Researcher: The surface this antibody Fv covers on acetoacetyl-CoA synthetase from Araneoidea combines a charged loop with strands, helices and hydrophobic patches.

The target sequence is MNGWIFAVDQLPEVRDCLCVSQYNKDLDERAVLFVKIREGHSFSIQLLNKIRETIAKELTIEHIPDVILETKDIPYNMNGKKMEIIVKKIINKIPHTTEAVINLESLDYYYNVPELQLPF

The starting binder is VH: QVQLVQSGAEVKKPGSSVKVSCKASGGTLSLVVAHWVRQAPGQGLEYLGYINTYRDTDNYNEKFKGRVTITADKSTSTAYMELSSLRSEDTAVYYCARPSSVKKKKRERYWGQGTMVTVSS VL: DVVMTQSPLSLPVTLGQPASISCRSSQSYKYPNVIPYLYWFQQRPGQSPRRLIYKTPLRASGVPDRFSGSGSGTDFTLKISRVEAEDVGVYYCMQTFDDIETFGQGTKLEIK

Predicted complex (target, then binder):
Amino acid sequence: MNGWIFAVDQLPEVRDCLCVSQYNKDLDERAVLFVKIREGHSFSIQLLNKIRETIAKELTIEHIPDVILETKDIPYNMNGKKMEIIVKKIINKIPHTTEAVINLESLDYYYNVPELQLPF
Amino acid sequence: QVQLVQSGAEVKKPGSSVKVSCKASGGTLSLVVAHWVRQAPGQGLEYLGYINTYRDTDNYNEKFKGRVTITADKSTSTAYMELSSLRSEDTAVYYCARPSSVKKKKRERYWGQGTMVTVSS
Amino acid sequence: DVVMTQSPLSLPVTLGQPASISCRSSQSYKYPNVIPYLYWFQQRPGQSPRRLIYKTPLRASGVPDRFSGSGSGTDFTLKISRVEAEDVGVYYCMQTFDDIETFGQGTKLEIK
Repeated sequence: MNGWIFAVDQLPEVRDCLCVSQYNKDLDERAVLFVKIREGHSFSIQLLNKIRETIAKELTIEHIPDVILETKDIPYNMNGKKMEIIVKKIINKIPHTTEAVINLESLDYYYNVPELQLPF
Repeated sequence: QVQLVQSGAEVKKPGSSVKVSCKASGGTLSLVVAHWVRQAPGQGLEYLGYINTYRDTDNYNEKFKGRVTITADKSTSTAYMELSSLRSEDTAVYYCARPSSVKKKKRERYWGQGTMVTVSS
Repeated sequence: DVVMTQSPLSLPVTLGQPASISCRSSQSYKYPNVIPYLYWFQQRPGQSPRRLIYKTPLRASGVPDRFSGSGSGTDFTLKISRVEAEDVGVYYCMQTFDDIETFGQGTKLEIK
């Protein structure tokens, strides 16, 4: 378990988060952090920098996720567990099934994310 | 220790073709990705393109499209770069580079020793 | 067409002194929420290149901490806090665009 989830969950602006890997042409990976923002707050440059600074201070600069994105919803199963594997498959364009996901509409936020389409 | 061994130096006439090989030795390698880069004498690095046989993808620098072909033979763990219609400005050291097969967050990229190709009339 | 422009192209440095190399991309990295993937390579005399810095600030394995990378947008910098004899060579910045790796012209670092 990576400690950045614990560090990010302590921020008053953050409702929830999910971190998964994306792979490039060399099959190298980058960390993609999805952040659900609490009502009354926005995903701003200031918050982005605060997230990065918090992770760097609580852990190391090497733990800062390569991509930090706002999401409106995180997929869960009926037991309340985050469906990290399906999000990972979606962003890597790997075939997947959806029958375990309780909040199906949440998946729409993970298809064709512009920041994830550019090569790295 | 993993090594990438390239074929020997070549002297070519303008208008001909050259095919450089790059074979992994001295370890276990899944040679699914190979990059090719060249360096003319006294000049900088210039990217030619890559092949990924796991995803069945490739791409070439637009400067060389139509003249460069990159291939791989998994059975011999060998990648190839062929450059056709050679000109004197193609005189360079040609390097292959391949990522390690070890799964890590930051994988190393191994480089061959380079192959000098001289194009002269 | 993407161009990576380095400055200076020749860098004579006294042993123990700092060195700084600039790299400018002709194309801006347009997402502030994505870490720019700017790489630095080192090529010692007579050797193949090796990766020195990846993802702008991160050092590759075995690279001493006197090397540091920084930058954002179009402007990036490699710094060596105290130059040592083994640092002689040519330094290249690189970014990937459309899966094509684009190198700067190189900066030749020499001990004067």

Modeller: Every gain, loss or lack of change here, like every structure, is estimated by computation rather than measured. Numbering is sequential along each chain. Binder residues carry VH or VL; unprefixed residues are the target's.

Researcher: What does VH R109N + VL E101Y do in CDR-H3 and CDR-L3?

Modeller: The candidate ranks about level with the parent, the best design so far, which stays. Salt bridges to D26 and K25 disappear, but so do like-charge pairings with them. The tyrosine hydrogen-bonds to D26, so gains and losses may cancel.

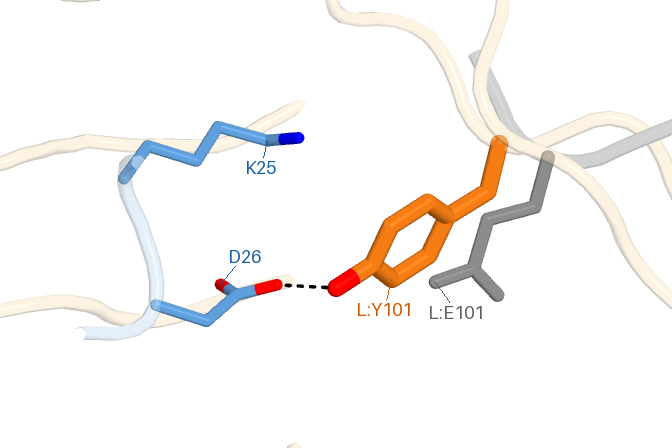
VL E101Y near K25 and D26, with the old side chain gray, the new one orange and target residues blue. Here and below, any dashes link polar atoms that lie close in one sampled model; the description keeps to bonds found in a majority of the models.

Researcher: And VL N33R + VL I35D, in CDR-L1?

Modeller: That is predicted to be severely damaging. The original residues form backbone hydrogen bonds with I68 and D66. The candidate cannot be placed reliably, so disruption of that pairing by the new charges is only an inference.

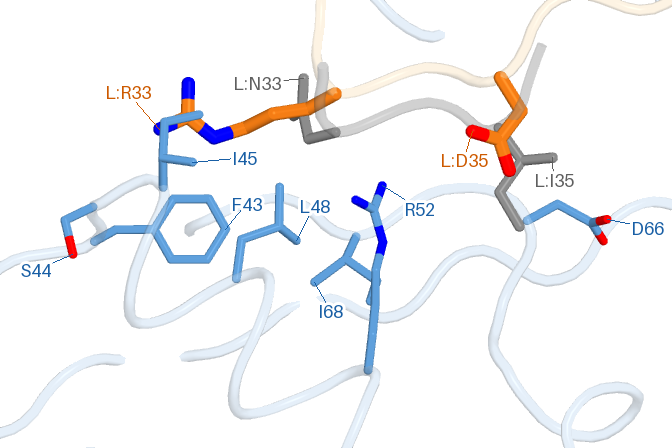
VL N33R + VL I35D with L48, R52, D66 and I68.

Researcher: What about VH Y54E + VL T96I, in CDR-H2 and CDR-L3?

Modeller: The predicted effect is neutral, and the parent stays. Glutamate gives up most of the tyrosine's packing on L27, while isoleucine settles against P119 and F120, perhaps compensating.

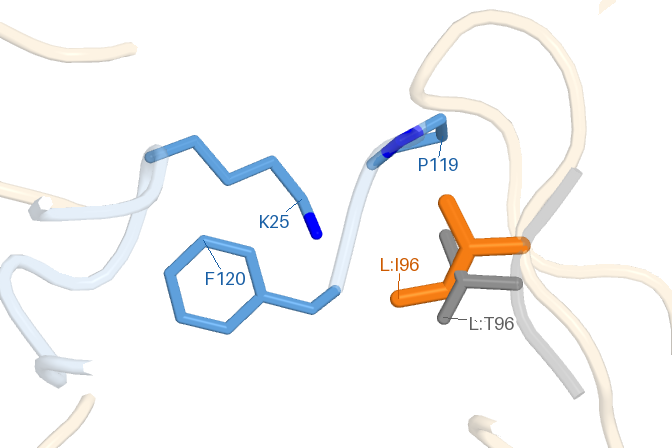
VL T96I with K25, P119 and F120.

Researcher: How does VH S101L + VH K105Y fare in CDR-H3?

Modeller: It ranks higher and becomes the parent. Neither position touches the target consistently, before or after, so the contacts don't explain the gain.

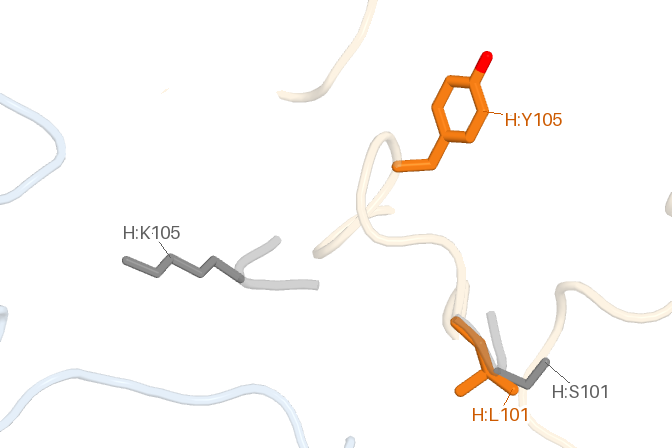
VH S101L + VH K105Y, with the old binder laid onto the new pose.

Researcher: And VH Y50W + VL N33M, in CDR-H2 and CDR-L1?

Modeller: This candidate is less likely to bind, by the model. Tryptophan lies against K25 as tyrosine does. Methionine keeps the backbone pairing with I68 and adds packing, but loses asparagine's side-chain hydrogen bonds to I68 and E115. Either substitution could be responsible.

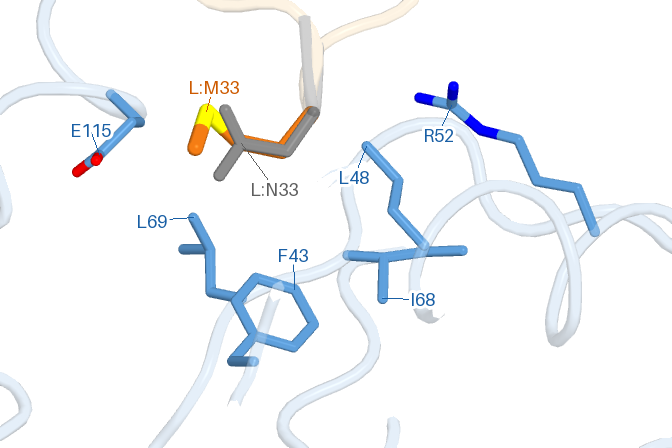
VL N33M with L48, R52, I68, L69 and E115.

Researcher: What happens with VH V33I + VH Y54V, in CDR-H1 and CDR-H2?

Modeller: The pair is predicted to be harmless, without displacing the parent. The longer isoleucine reaches L27 as well as D26, and valine maintains the L27 contact, suggesting that a ring is dispensable there.

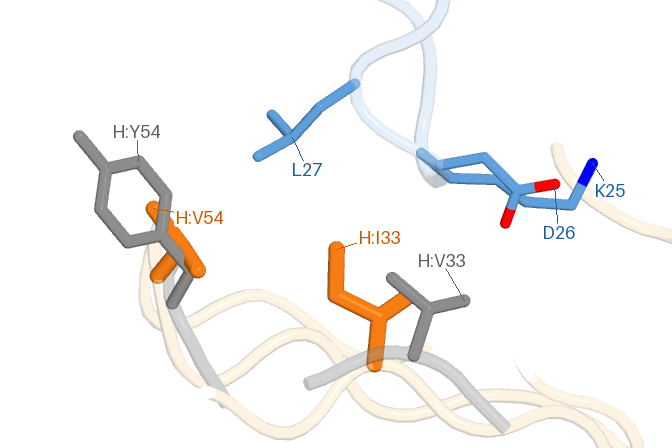
VH V33I + VH Y54V with K25, D26 and L27.

Researcher: What of VH K106R + VH E108I + VH R109D, all in CDR-H3?

Modeller: The predicted effect is negative. VH 106 still only grazes D28, and VH 108 remains out of contact. Aspartate removes the salt bridge to D26 and brings negative charge toward an acidic loop, a plausible cost despite new contacts with E29 elsewhere.

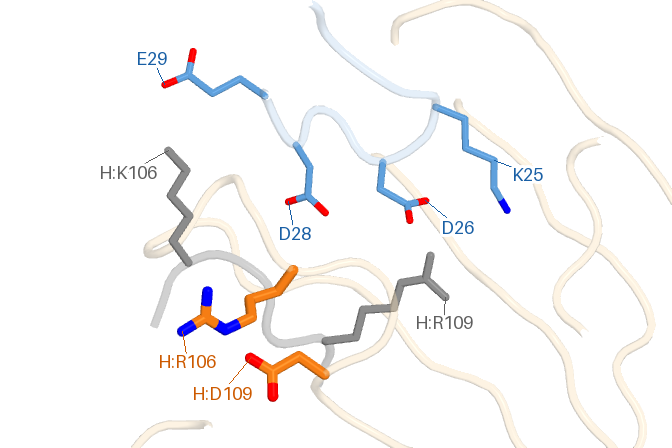
VH K106R + VH R109D with K25, D26, D28 and E29.

Researcher: And VL K55Y + VL D99W, in CDR-L2 and CDR-L3?

Modeller: It ranks lower. Tyrosine reaches the E29 backbone and F120, and tryptophan adds P119 to the K25 contact. But the lysine's salt bridge to D66 is gone, which may outweigh those additions.

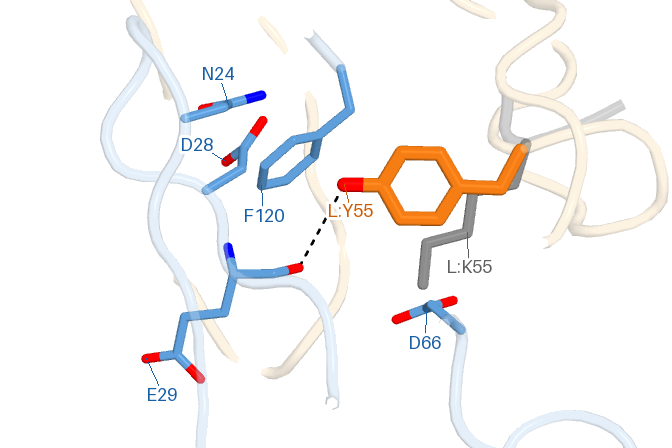
VL K55Y with E29, D66 and F120.

Researcher: How about VH Y50L + VL Y31N?

Modeller: That is predicted to be harmful. Leucine still meets K25, but in CDR-L1 a ring resting on P114, E115 and L118 gives way to an asparagine that only brushes E115. Losing that broad packing is a likely contributor.

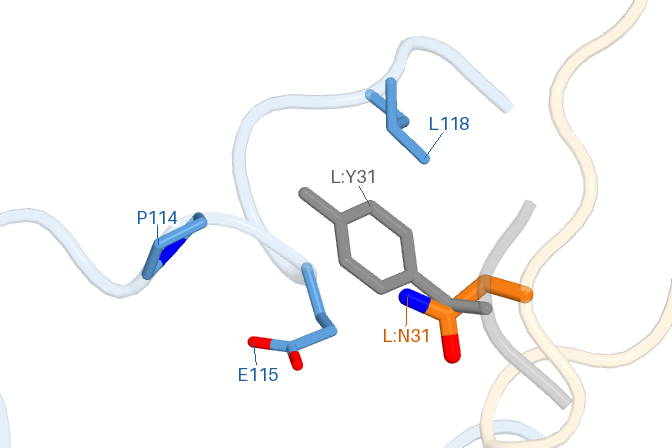
VL Y31N with P114, E115 and L118.

Researcher: What does VL Y29H + VL N33S do in that loop?

Modeller: It is predicted to be tolerated, and the parent stays. VL 29 remains peripheral. Serine loses asparagine's side-chain contacts, but its backbone still pairs with I68 and also bonds to R52. The backbone may therefore matter most here.

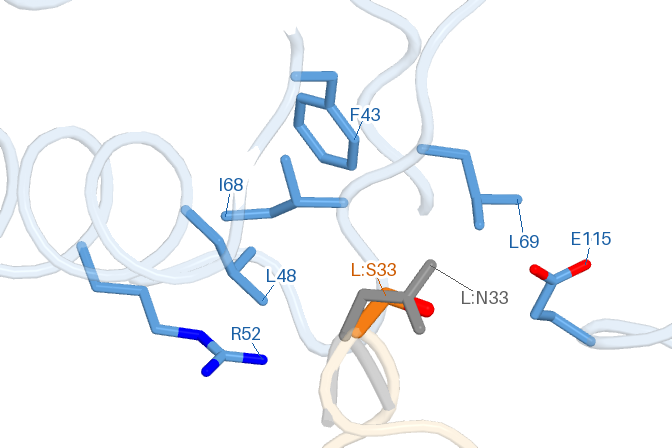
VL N33S with L48, R52, I68 and E115.

Researcher: And VH K106N + VH R107K + VL V34R?

Modeller: By the model, this is far less likely to bind. In the parent, VH R107 forms a salt bridge with D28, and VL V34 nestles against V67, E115 and L118. Arginine may fit that largely hydrophobic spot poorly, but no dependable complex emerges to show which substitution matters.

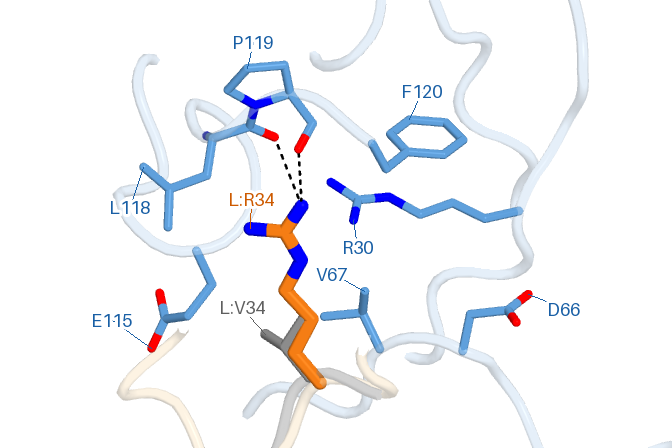
VL V34R with R30, V67, E115 and L118.

Researcher: What about VH R109K + VL P32Y?

Modeller: The ranking is essentially unchanged, so neither is kept. Lysine preserves the positive charge and salt bridge at D26. Tyrosine retains the backbone hydrogen bond to R52 and adds packing against I45 and L48, without evident net benefit.

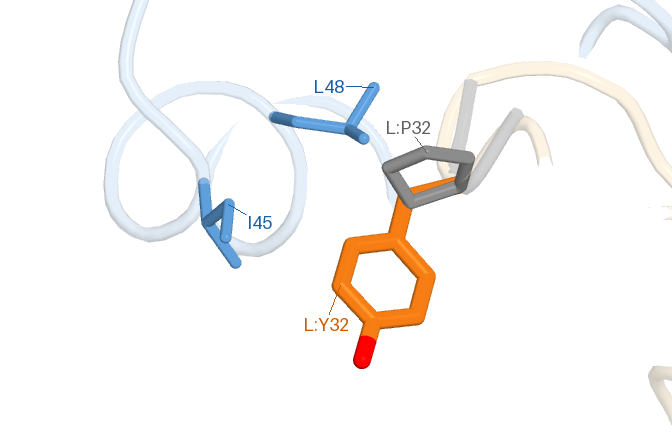
VL P32Y with I45 and L48.

Researcher: How does VH P99M + VH R109N + VL Y31L fare?

Modeller: It is predicted to be damaging. Methionine keeps proline's contact with D26, but asparagine loses the salt bridge there, and leucine only skims E115 and L118. Since VH R109N also appears in a neutral candidate, the lost ring is suspect, although that earlier candidate has another hydrogen bond to D26.

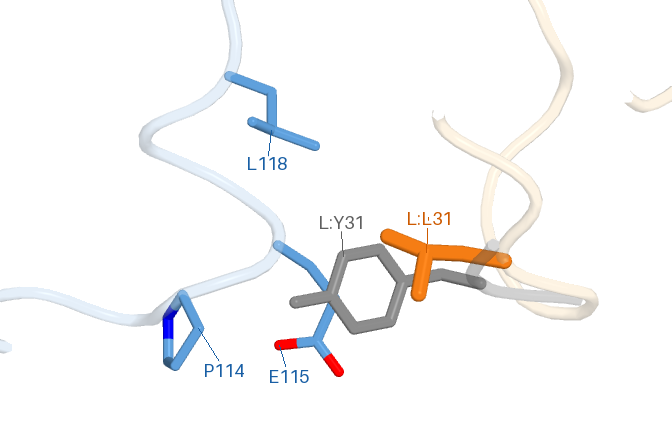
VL Y31L with P114, E115 and L118.

Researcher: And VH L31Y + VH V33I + VH K106R, in CDR-H1 and CDR-H3?

Modeller: The predicted effect is positive, making this the parent. All three newly reach L27, and arginine also lies along D26 and D28, where lysine only grazes D28. VH K103 gains a salt bridge to E29. Enclosing the hydrophobic L27 plausibly helps, though no substitution is tested alone.

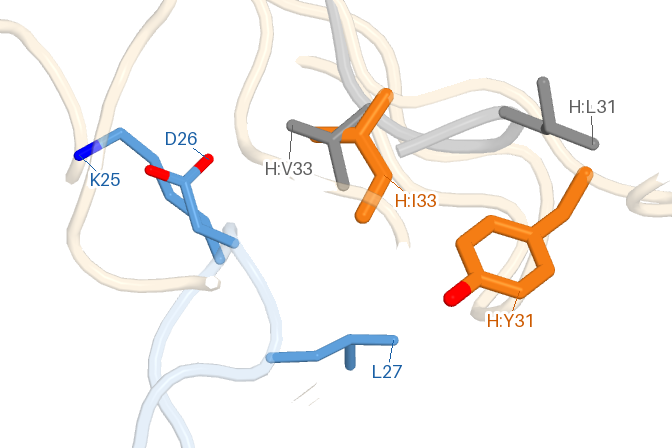
VH L31Y + VH V33I with K25, D26 and L27.

Researcher: What happens with VL K30P + VL L58F, in CDR-L1 and CDR-L2?

Modeller: The pair is predicted to be advantageous and is carried forward. Neither position has a lasting contact in the parent, whereas proline now meets L118 and phenylalanine rests against E62. Either added patch of packing could contribute.

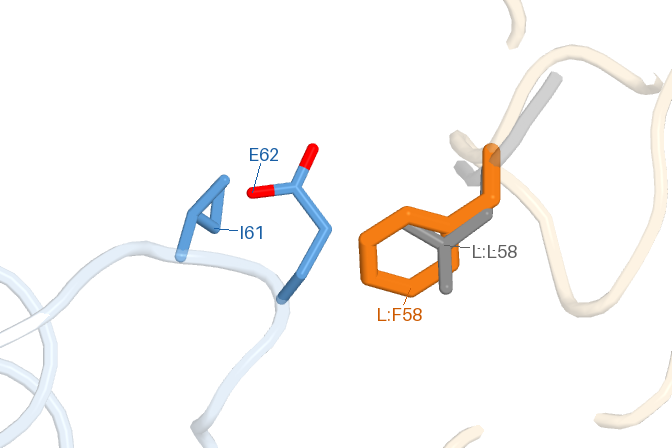
VL L58F with I61 and E62.

Researcher: And VH Y50N + VL F58Y?

Modeller: It ranks far lower. The small asparagine loses most of the packing on K25, and the new tyrosine scarcely reaches I61 and E62. Both sites loosen, and their contributions cannot be separated.

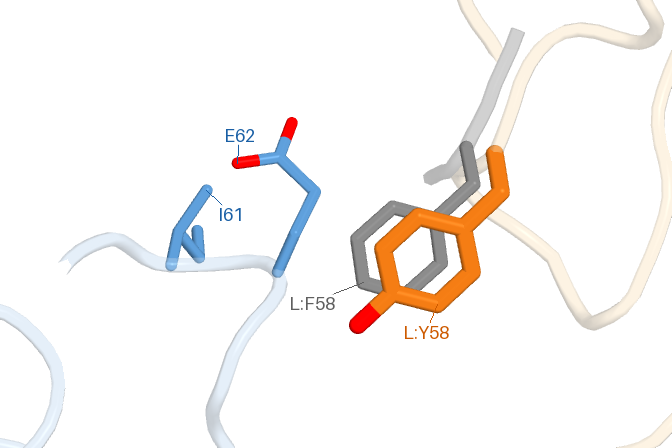
VL F58Y with I61 and E62.

Researcher: Which design is best overall?

Modeller: The one carrying VH L31Y + V33I + S101L + K105Y + K106R and VL K30P + L58F. It ranks far higher than the start, with a confidently predicted interface.

Its sequence is VH: QVQLVQSGAEVKKPGSSVKVSCKASGGTLSYVIAHWVRQAPGQGLEYLGYINTYRDTDNYNEKFKGRVTITADKSTSTAYMELSSLRSEDTAVYYCARPSLVKKYRRERYWGQGTMVTVSS VL: DVVMTQSPLSLPVTLGQPASISCRSSQSYPYPNVIPYLYWFQQRPGQSPRRLIYKTPFRASGVPDRFSGSGSGTDFTLKISRVEAEDVGVYYCMQTFDDIETFGQGTKLEIK

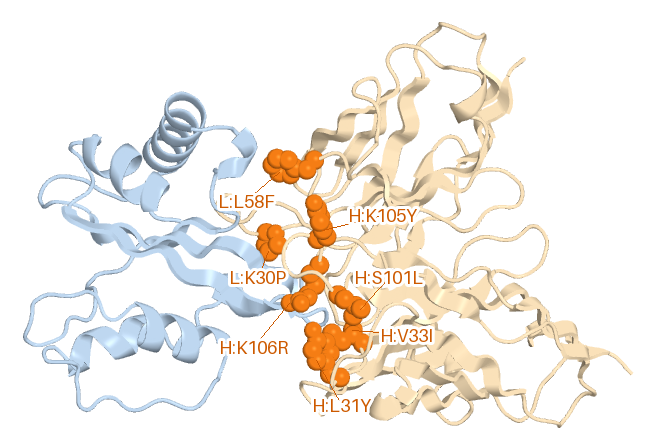
The final complex, with the target pale blue, the binder pale orange and side chains that differ from the start as orange spheres.

Researcher: What does this target want from a binder?

Modeller: Around the charged loop, the predictions favor packing on L27 from VH Y31, VH I33 and VH R106, with VH Y50 against K25. D26 is suited by a hydrogen bond from VH H35 and a positive residue at VH 109, though another hydrogen-bond donor may compensate for that charge.

Across the rest of the site, they favor CDR-L1 backbone pairing with D66 and I68 through VL 35 and VL 33, with a small polar side chain at VL 33, compact hydrophobic ones at VL 34 and VL 35, and an aromatic at VL 31. VL K55 supplies the salt bridge to D66, while VL P30 and VL F58 extend the packing.

They disfavor new charges at VL 33 to 35, an acid at VH 109, losing the D66 salt bridge, and shrinking the tyrosines at VH 50 or VL 31. Each of those warnings is inferred from substitutions made in combination.